Biochemist: A tyrosine sits beside a histidine in a helix of our target, the HTH-type transcriptional repressor Bm3R1. How does an 80-residue minibinder meet that surface?

The target is: MGRSSRKDEILQAALACFSEHGVDATTIEMIRDRSGASIGSLYHHFGNKERIHGELYLAGIGQYAALLEAGFARARSAEETVRLLVTSYIDWVVANPDWARFILHSRGRVEAGELGERLRADNQAHFARIHAALAGYRAEGLFREMPDDCFASVVIGPAHDLARQWLAGRTRVALADCRELLAQVAWDSVRAA

The starting binder is: MRREVLKFLERIVIRVLFDPNVDTDEARAQLGQQEPLSTPAEASSLQQVKDLAADPTEENKEKILAIYEAAEAEVKAAEQ

Structural biologist: Its helices 1 and 4 face that pair, Y43 and H44, along with the target's I28, R32 and I39. All structures and binding effects here are inferred by computation, not measured. Each mutant is built on and compared with the reference, the best design so far.

Biochemist: What does A41S do in binder helix 3, where alanine has no steady target contact?

Structural biologist: Predicted binding is about the same, so the reference stays. Serine finds no lasting partner for its hydroxyl on the target.

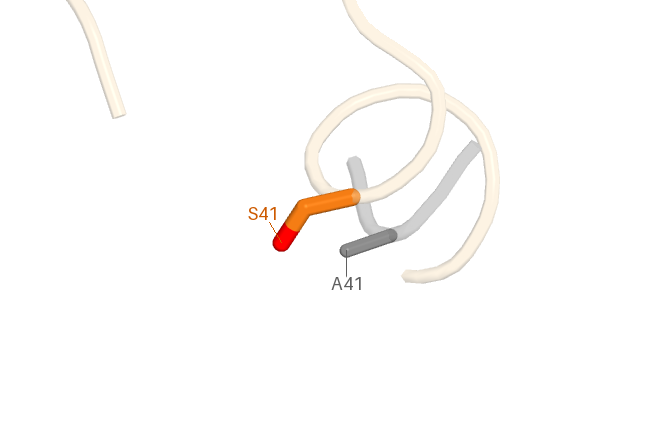
A41S has the old side chain in gray and the new in orange; target residues, blue in other close-ups, are too distant to appear. Throughout, dashed lines are the polar contacts of just the one model drawn; the description keeps to bonds found in a majority of the models.

Biochemist: In binder helix 1, E10 forms a salt bridge with target R32. What about E10Q?

Structural biologist: It is predicted to bind more weakly. Q10 hydrogen-bonds to R32 and touches target I39, while binder E72 picks up a salt bridge to R32. Apparently these do not replace the charge at position 10.

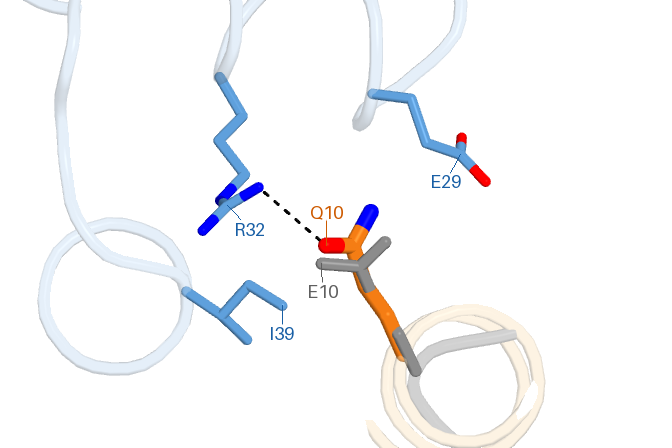
E10Q is shown with target E29, R32 and I39.

Biochemist: Take L17Y, F18N and E69Q. Binder L17 rests against target Y43, F18 nestles among target I28, I39, L42, Y43, G47 and N48, and E69 grazes target G40.

Structural biologist: Predicted binding is far weaker, with no reliable placement of the binder. A small polar asparagine probably cannot fill phenylalanine's largely nonpolar pocket, though that mutation is not isolated.

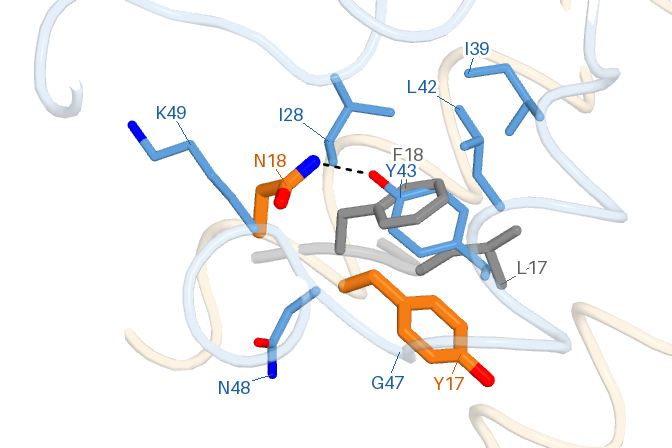
F18N and L17Y appear with target residues including I28, I39, L42 and Y43.

Biochemist: And I64V, at a helix 4 position with no consistent target contact?

Structural biologist: The predicted effect is neutral, and I64 stays. Valine also stays clear of the target, and losing a methyl group seems tolerable.

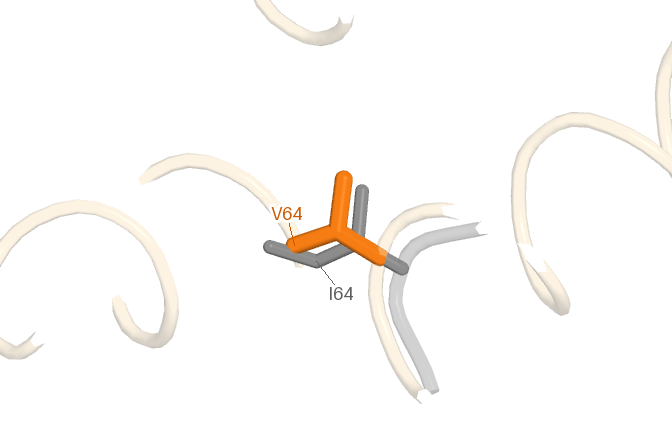
I64V is shown with no target residue near enough to draw.

Biochemist: What about E10Q with L17I and K61N? Binder E10 pairs with target R32, while L17 and K61 both lie against target Y43.

Structural biologist: This mutant is predicted to bind far worse, and its position is uncertain. E10Q alone costs less, suggesting that a beta-branched isoleucine, a short asparagine or both disturb the packing around Y43.

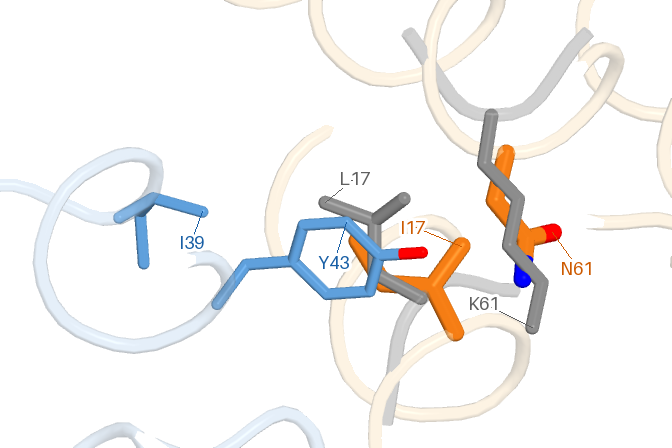
L17I and K61N are drawn beside target I39 and Y43.

Biochemist: Consider F18V, E62T and Y68F. Binder F18 fills the pocket, E62 touches and hydrogen-bonds to target H44, and Y68 leans on target I39.

Structural biologist: The predicted effect is strongly negative. No dependable complex emerges. Valine may underfill the pocket and threonine may fall short of H44, but their shares cannot be separated from the lost tyrosine hydroxyl.

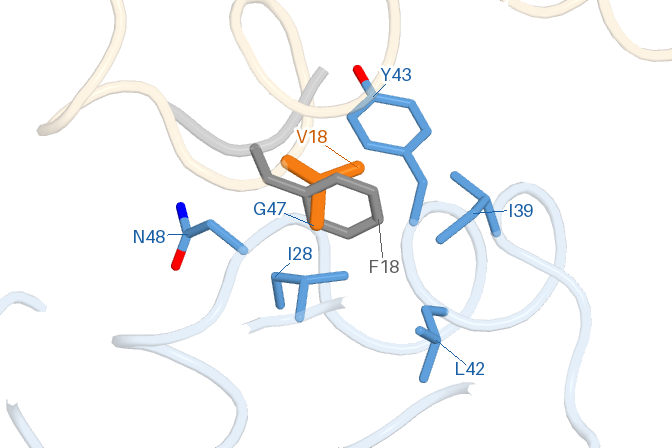
F18V is shown with target residues including I28, I39, L42 and Y43.

Biochemist: How about V13Y, I14N and K61V? Binder V13 brushes target I39, I14 meets target I28, E29 and I39, and K61 flanks target Y43.

Structural biologist: Together they are predicted to weaken binding greatly, leaving the new contacts unclear. Asparagine puts a polar group where two target isoleucines presumably prefer hydrocarbon; the bulky tyrosine and shorter valine may also contribute.

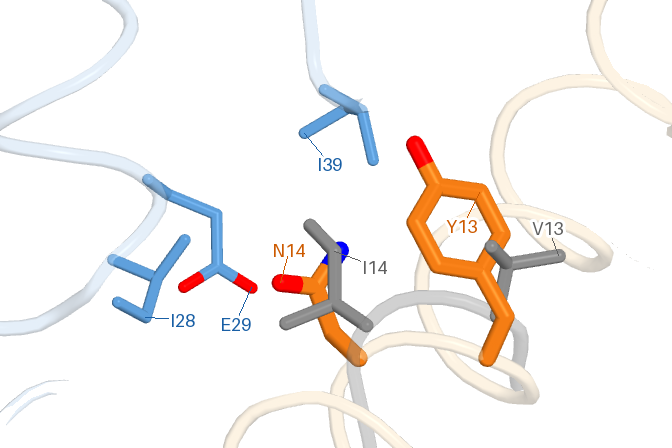
I14N and V13Y are overlaid on the reference pose beside target I28, E29 and I39.

Biochemist: Binder I67, in helix 4, has no regular partner on the target. What follows from I67V?

Structural biologist: Predicted binding is essentially unchanged, so the mutation is not kept. Valine makes no steady contact either, which likely explains the indifference.

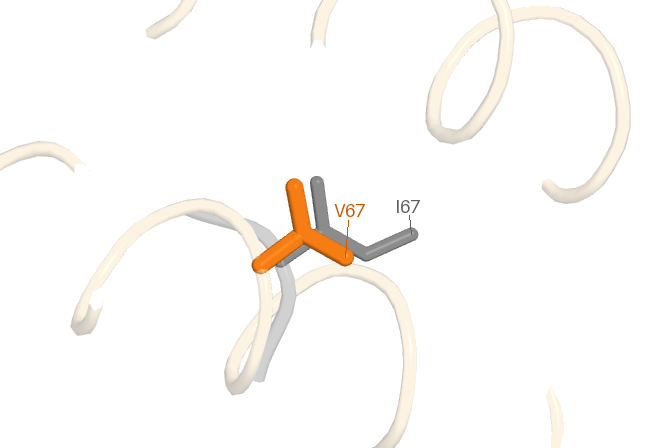
I67V appears without any nearby target residue.

Biochemist: What of F18E, E62W and E69Q? These replace the binder's pocket residue, its partner for target H44 and its light touch on target G40.

Structural biologist: The mutant is predicted to bind much more weakly, without a trustworthy pose. Burying a carboxylate among nonpolar side chains is probably costly, and tryptophan cannot accept a hydrogen bond as glutamate does.

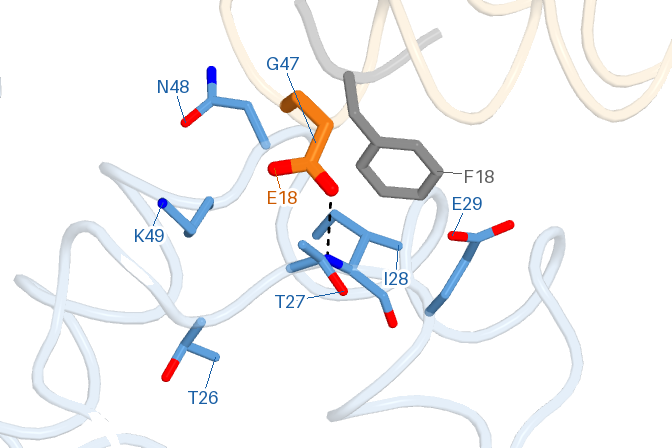
F18E is drawn with target residues including I28, E29, G47 and N48.

Biochemist: And L17F, E62D and L65W? Binder L17 contacts target Y43, E62 contacts target H44, and L65 sits against target I39 and G40.

Structural biologist: Predicted binding is much weaker, and the arrangement is unresolved. Glycine lets a helix approach closely, so tryptophan may be too large opposite G40. Aspartate's shorter reach or the added phenyl ring could matter too.

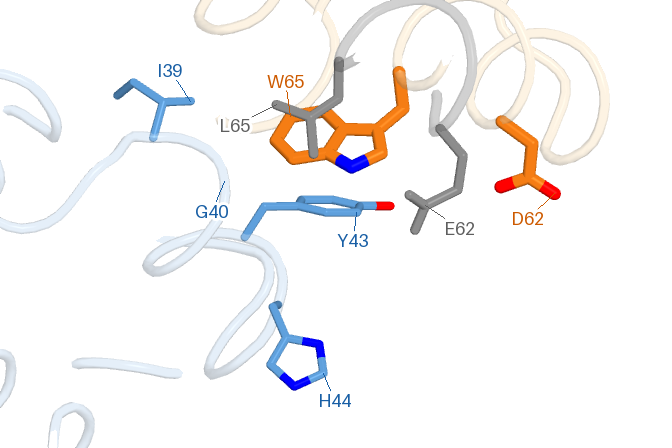
L65W and E62D appear with target I39, G40, Y43 and H44.

Biochemist: Suppose E10Q comes with F18I and E58I. Besides the salt bridge and pocket positions, that changes binder E58, which hydrogen-bonds to target Y43.

Structural biologist: The predicted effect is very negative, and no contacts can be assigned with confidence. Isoleucine is hydrophobic but lacks phenylalanine's broad, flat ring, so shape may matter, although two glutamates disappear at the same time.

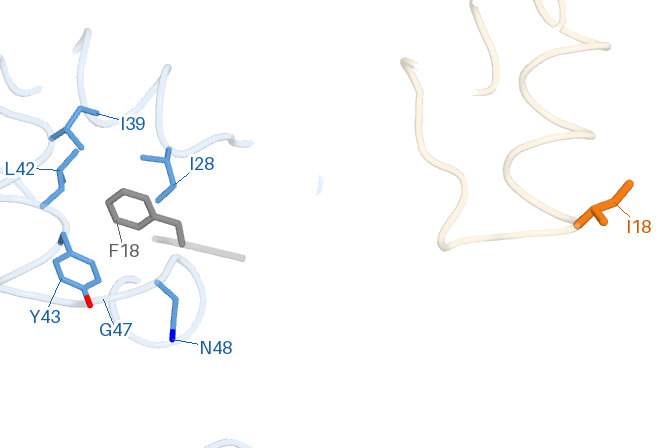
F18I is superimposed on the reference pose near target I28, I39, L42 and Y43.

Biochemist: What happens with L17Y, E62K and L65Q? The original residues meet the target at Y43, at H44, and at I39 and G40, respectively.

Structural biologist: This combination is predicted to bind far worse, with no well-defined docking. Reversing the charge beside H44 and making two leucine positions more polar are all plausible causes.

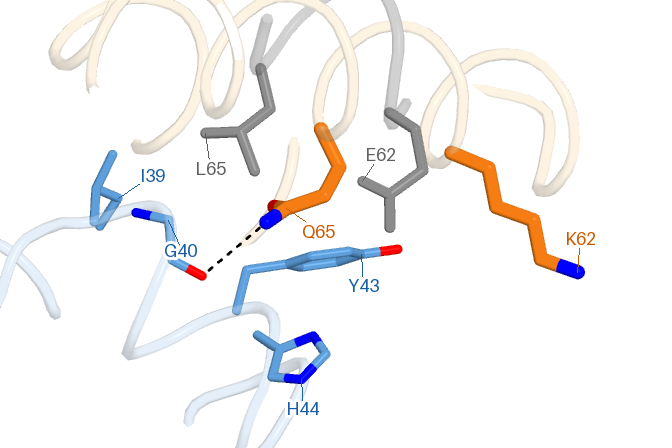
L65Q and E62K are shown alongside target I39, G40, Y43 and H44.

Biochemist: K61R, L65F and E69M all fall in binder helix 4. K61 touches target Y43, L65 covers target I39 and G40, and E69 just reaches that glycine.

Structural biologist: They are predicted to weaken binding sharply, and the binding mode is uncertain. Aromatic and polar replacements for L65 fare alike, hinting that leucine's size and greasiness both suit the spot, but each comes with other mutations.

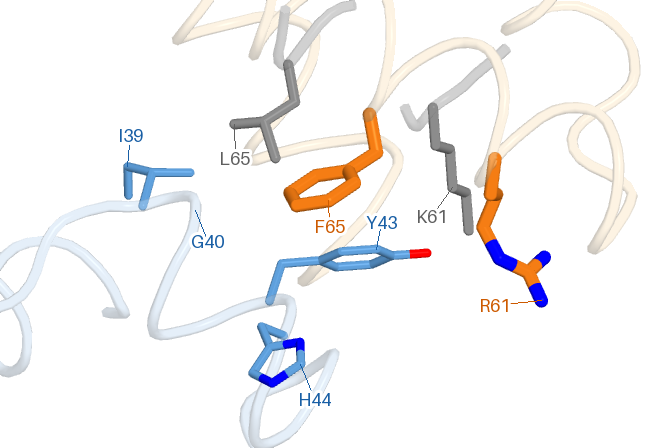
L65F and K61R are drawn with target I39, G40, Y43 and H44.

Biochemist: What about E10D, K61V and E62A, which shorten the binder's partners for target R32, Y43 and H44?

Structural biologist: Predicted binding is far weaker, and the modelled placement is unreliable. Aspartate keeps its charge but may lack reach, valine offers Y43 a shorter surface, and alanine has no side-chain hydrogen bond. Any could contribute.

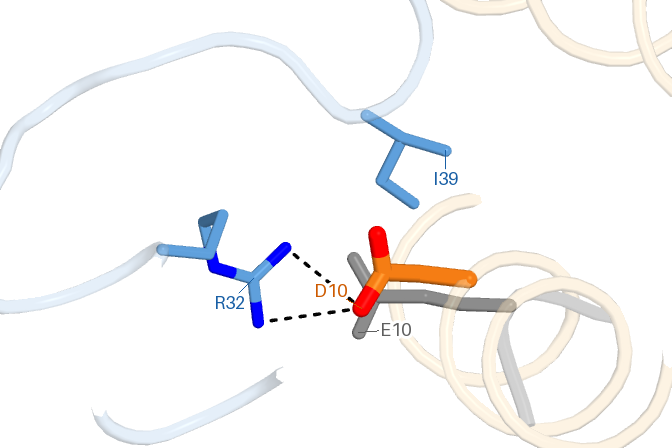
E10D appears beside target R32 and I39.

Biochemist: Binder P36, in helix 2, makes no steady target contact. What does P36L do?

Structural biologist: It is predicted to bind more tightly and becomes the reference. Leucine has no lasting target contact either, so contacts do not explain the gain. Replacing proline might steady the helix by restoring a backbone hydrogen-bond donor.

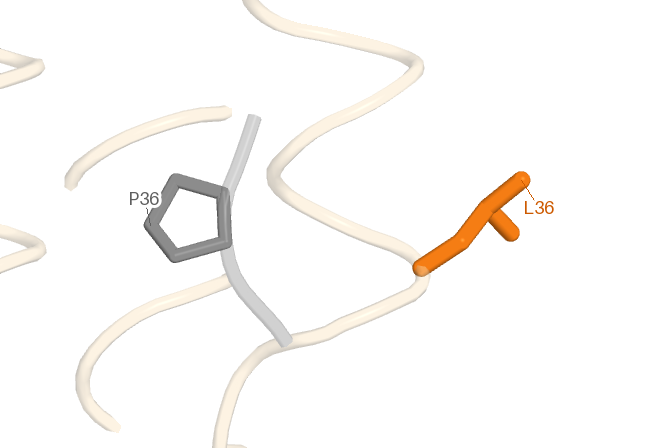
P36L is shown with the earlier binder laid onto the mutant's pose and no target residue nearby.

Biochemist: And L6F in binder helix 1, with S44D and S45T in helix 3? None of the original residues consistently touches the target.

Structural biologist: The predicted effect is positive, and all three join P36L in the reference. The new residues also lack steady target contacts. An effect on the binder's own fold is possible, but no single mutation can be credited.

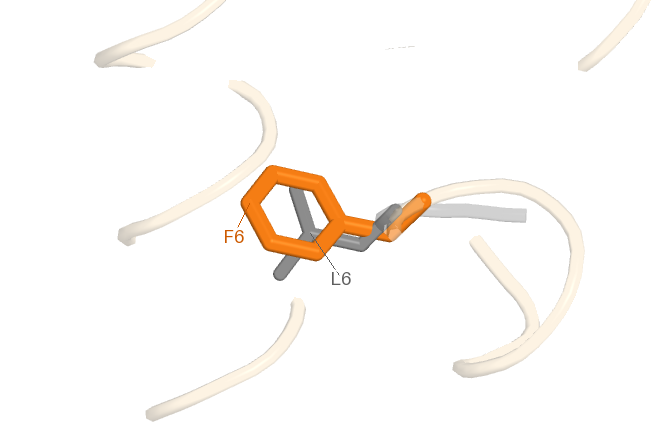
L6F is pictured with no target residue within drawing range.

Biochemist: What does E10Y do to that reference, where binder E10 pairs with target R32?

Structural biologist: It is predicted to bind far more weakly, so E10 stays. Tyrosine hydrogen-bonds to R32 and lies against it and target I39, while binder I14 loses contact with target I28. As with glutamine, a neutral hydrogen bond seems a poor substitute for the salt bridge, and the ring may disturb neighboring packing.

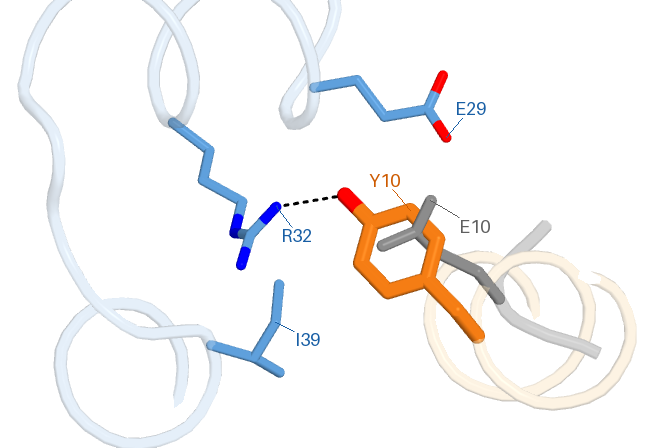
E10Y is shown with target E29, R32 and I39.

Biochemist: Which design comes out best overall?

Structural biologist: The one carrying L6F, P36L, S44D and S45T. It is predicted to bind far better than the start, with a confidently modelled interface.

Its sequence is: MRREVFKFLERIVIRVLFDPNVDTDEARAQLGQQELLSTPAEADTLQQVKDLAADPTEENKEKILAIYEAAEAEVKAAEQ

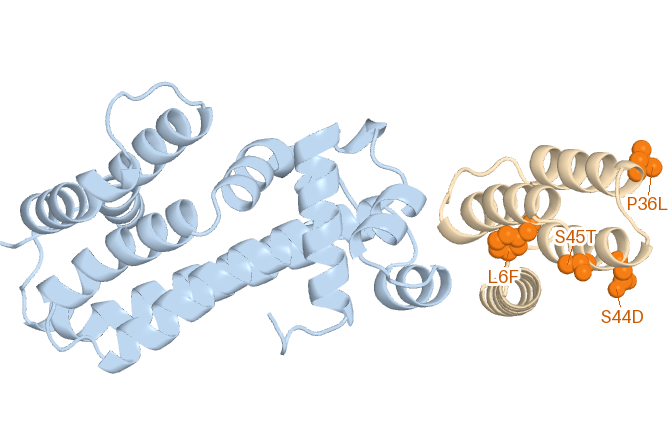
The whole final complex shows the target in pale blue and the binder in pale orange, with side chains that differ from the start as orange spheres.

Biochemist: So what does this target want from a binder?

Structural biologist: The predictions favor a hydrophobic center with polar partners at its edges. On binder helix 1, that means F18's ring in the pocket, aliphatic I14 against target I28 and I39, L17 against target Y43, and negatively charged E10 opposite target R32. On helix 4, K61's long chain meets target Y43, E62 hydrogen-bonds to target H44, L65 fits against target G40, and aromatic Y68 covers target I39. Binder E58's hydrogen bond is absent from the final model, so it may be dispensable.

The predictions argue against neutralizing position 10 and, less directly because those mutations come in groups, against shrinking F18, making the center polar, enlarging L65 or replacing K61 and E62. They favor keeping these contact residues and seeking gains elsewhere in the binder.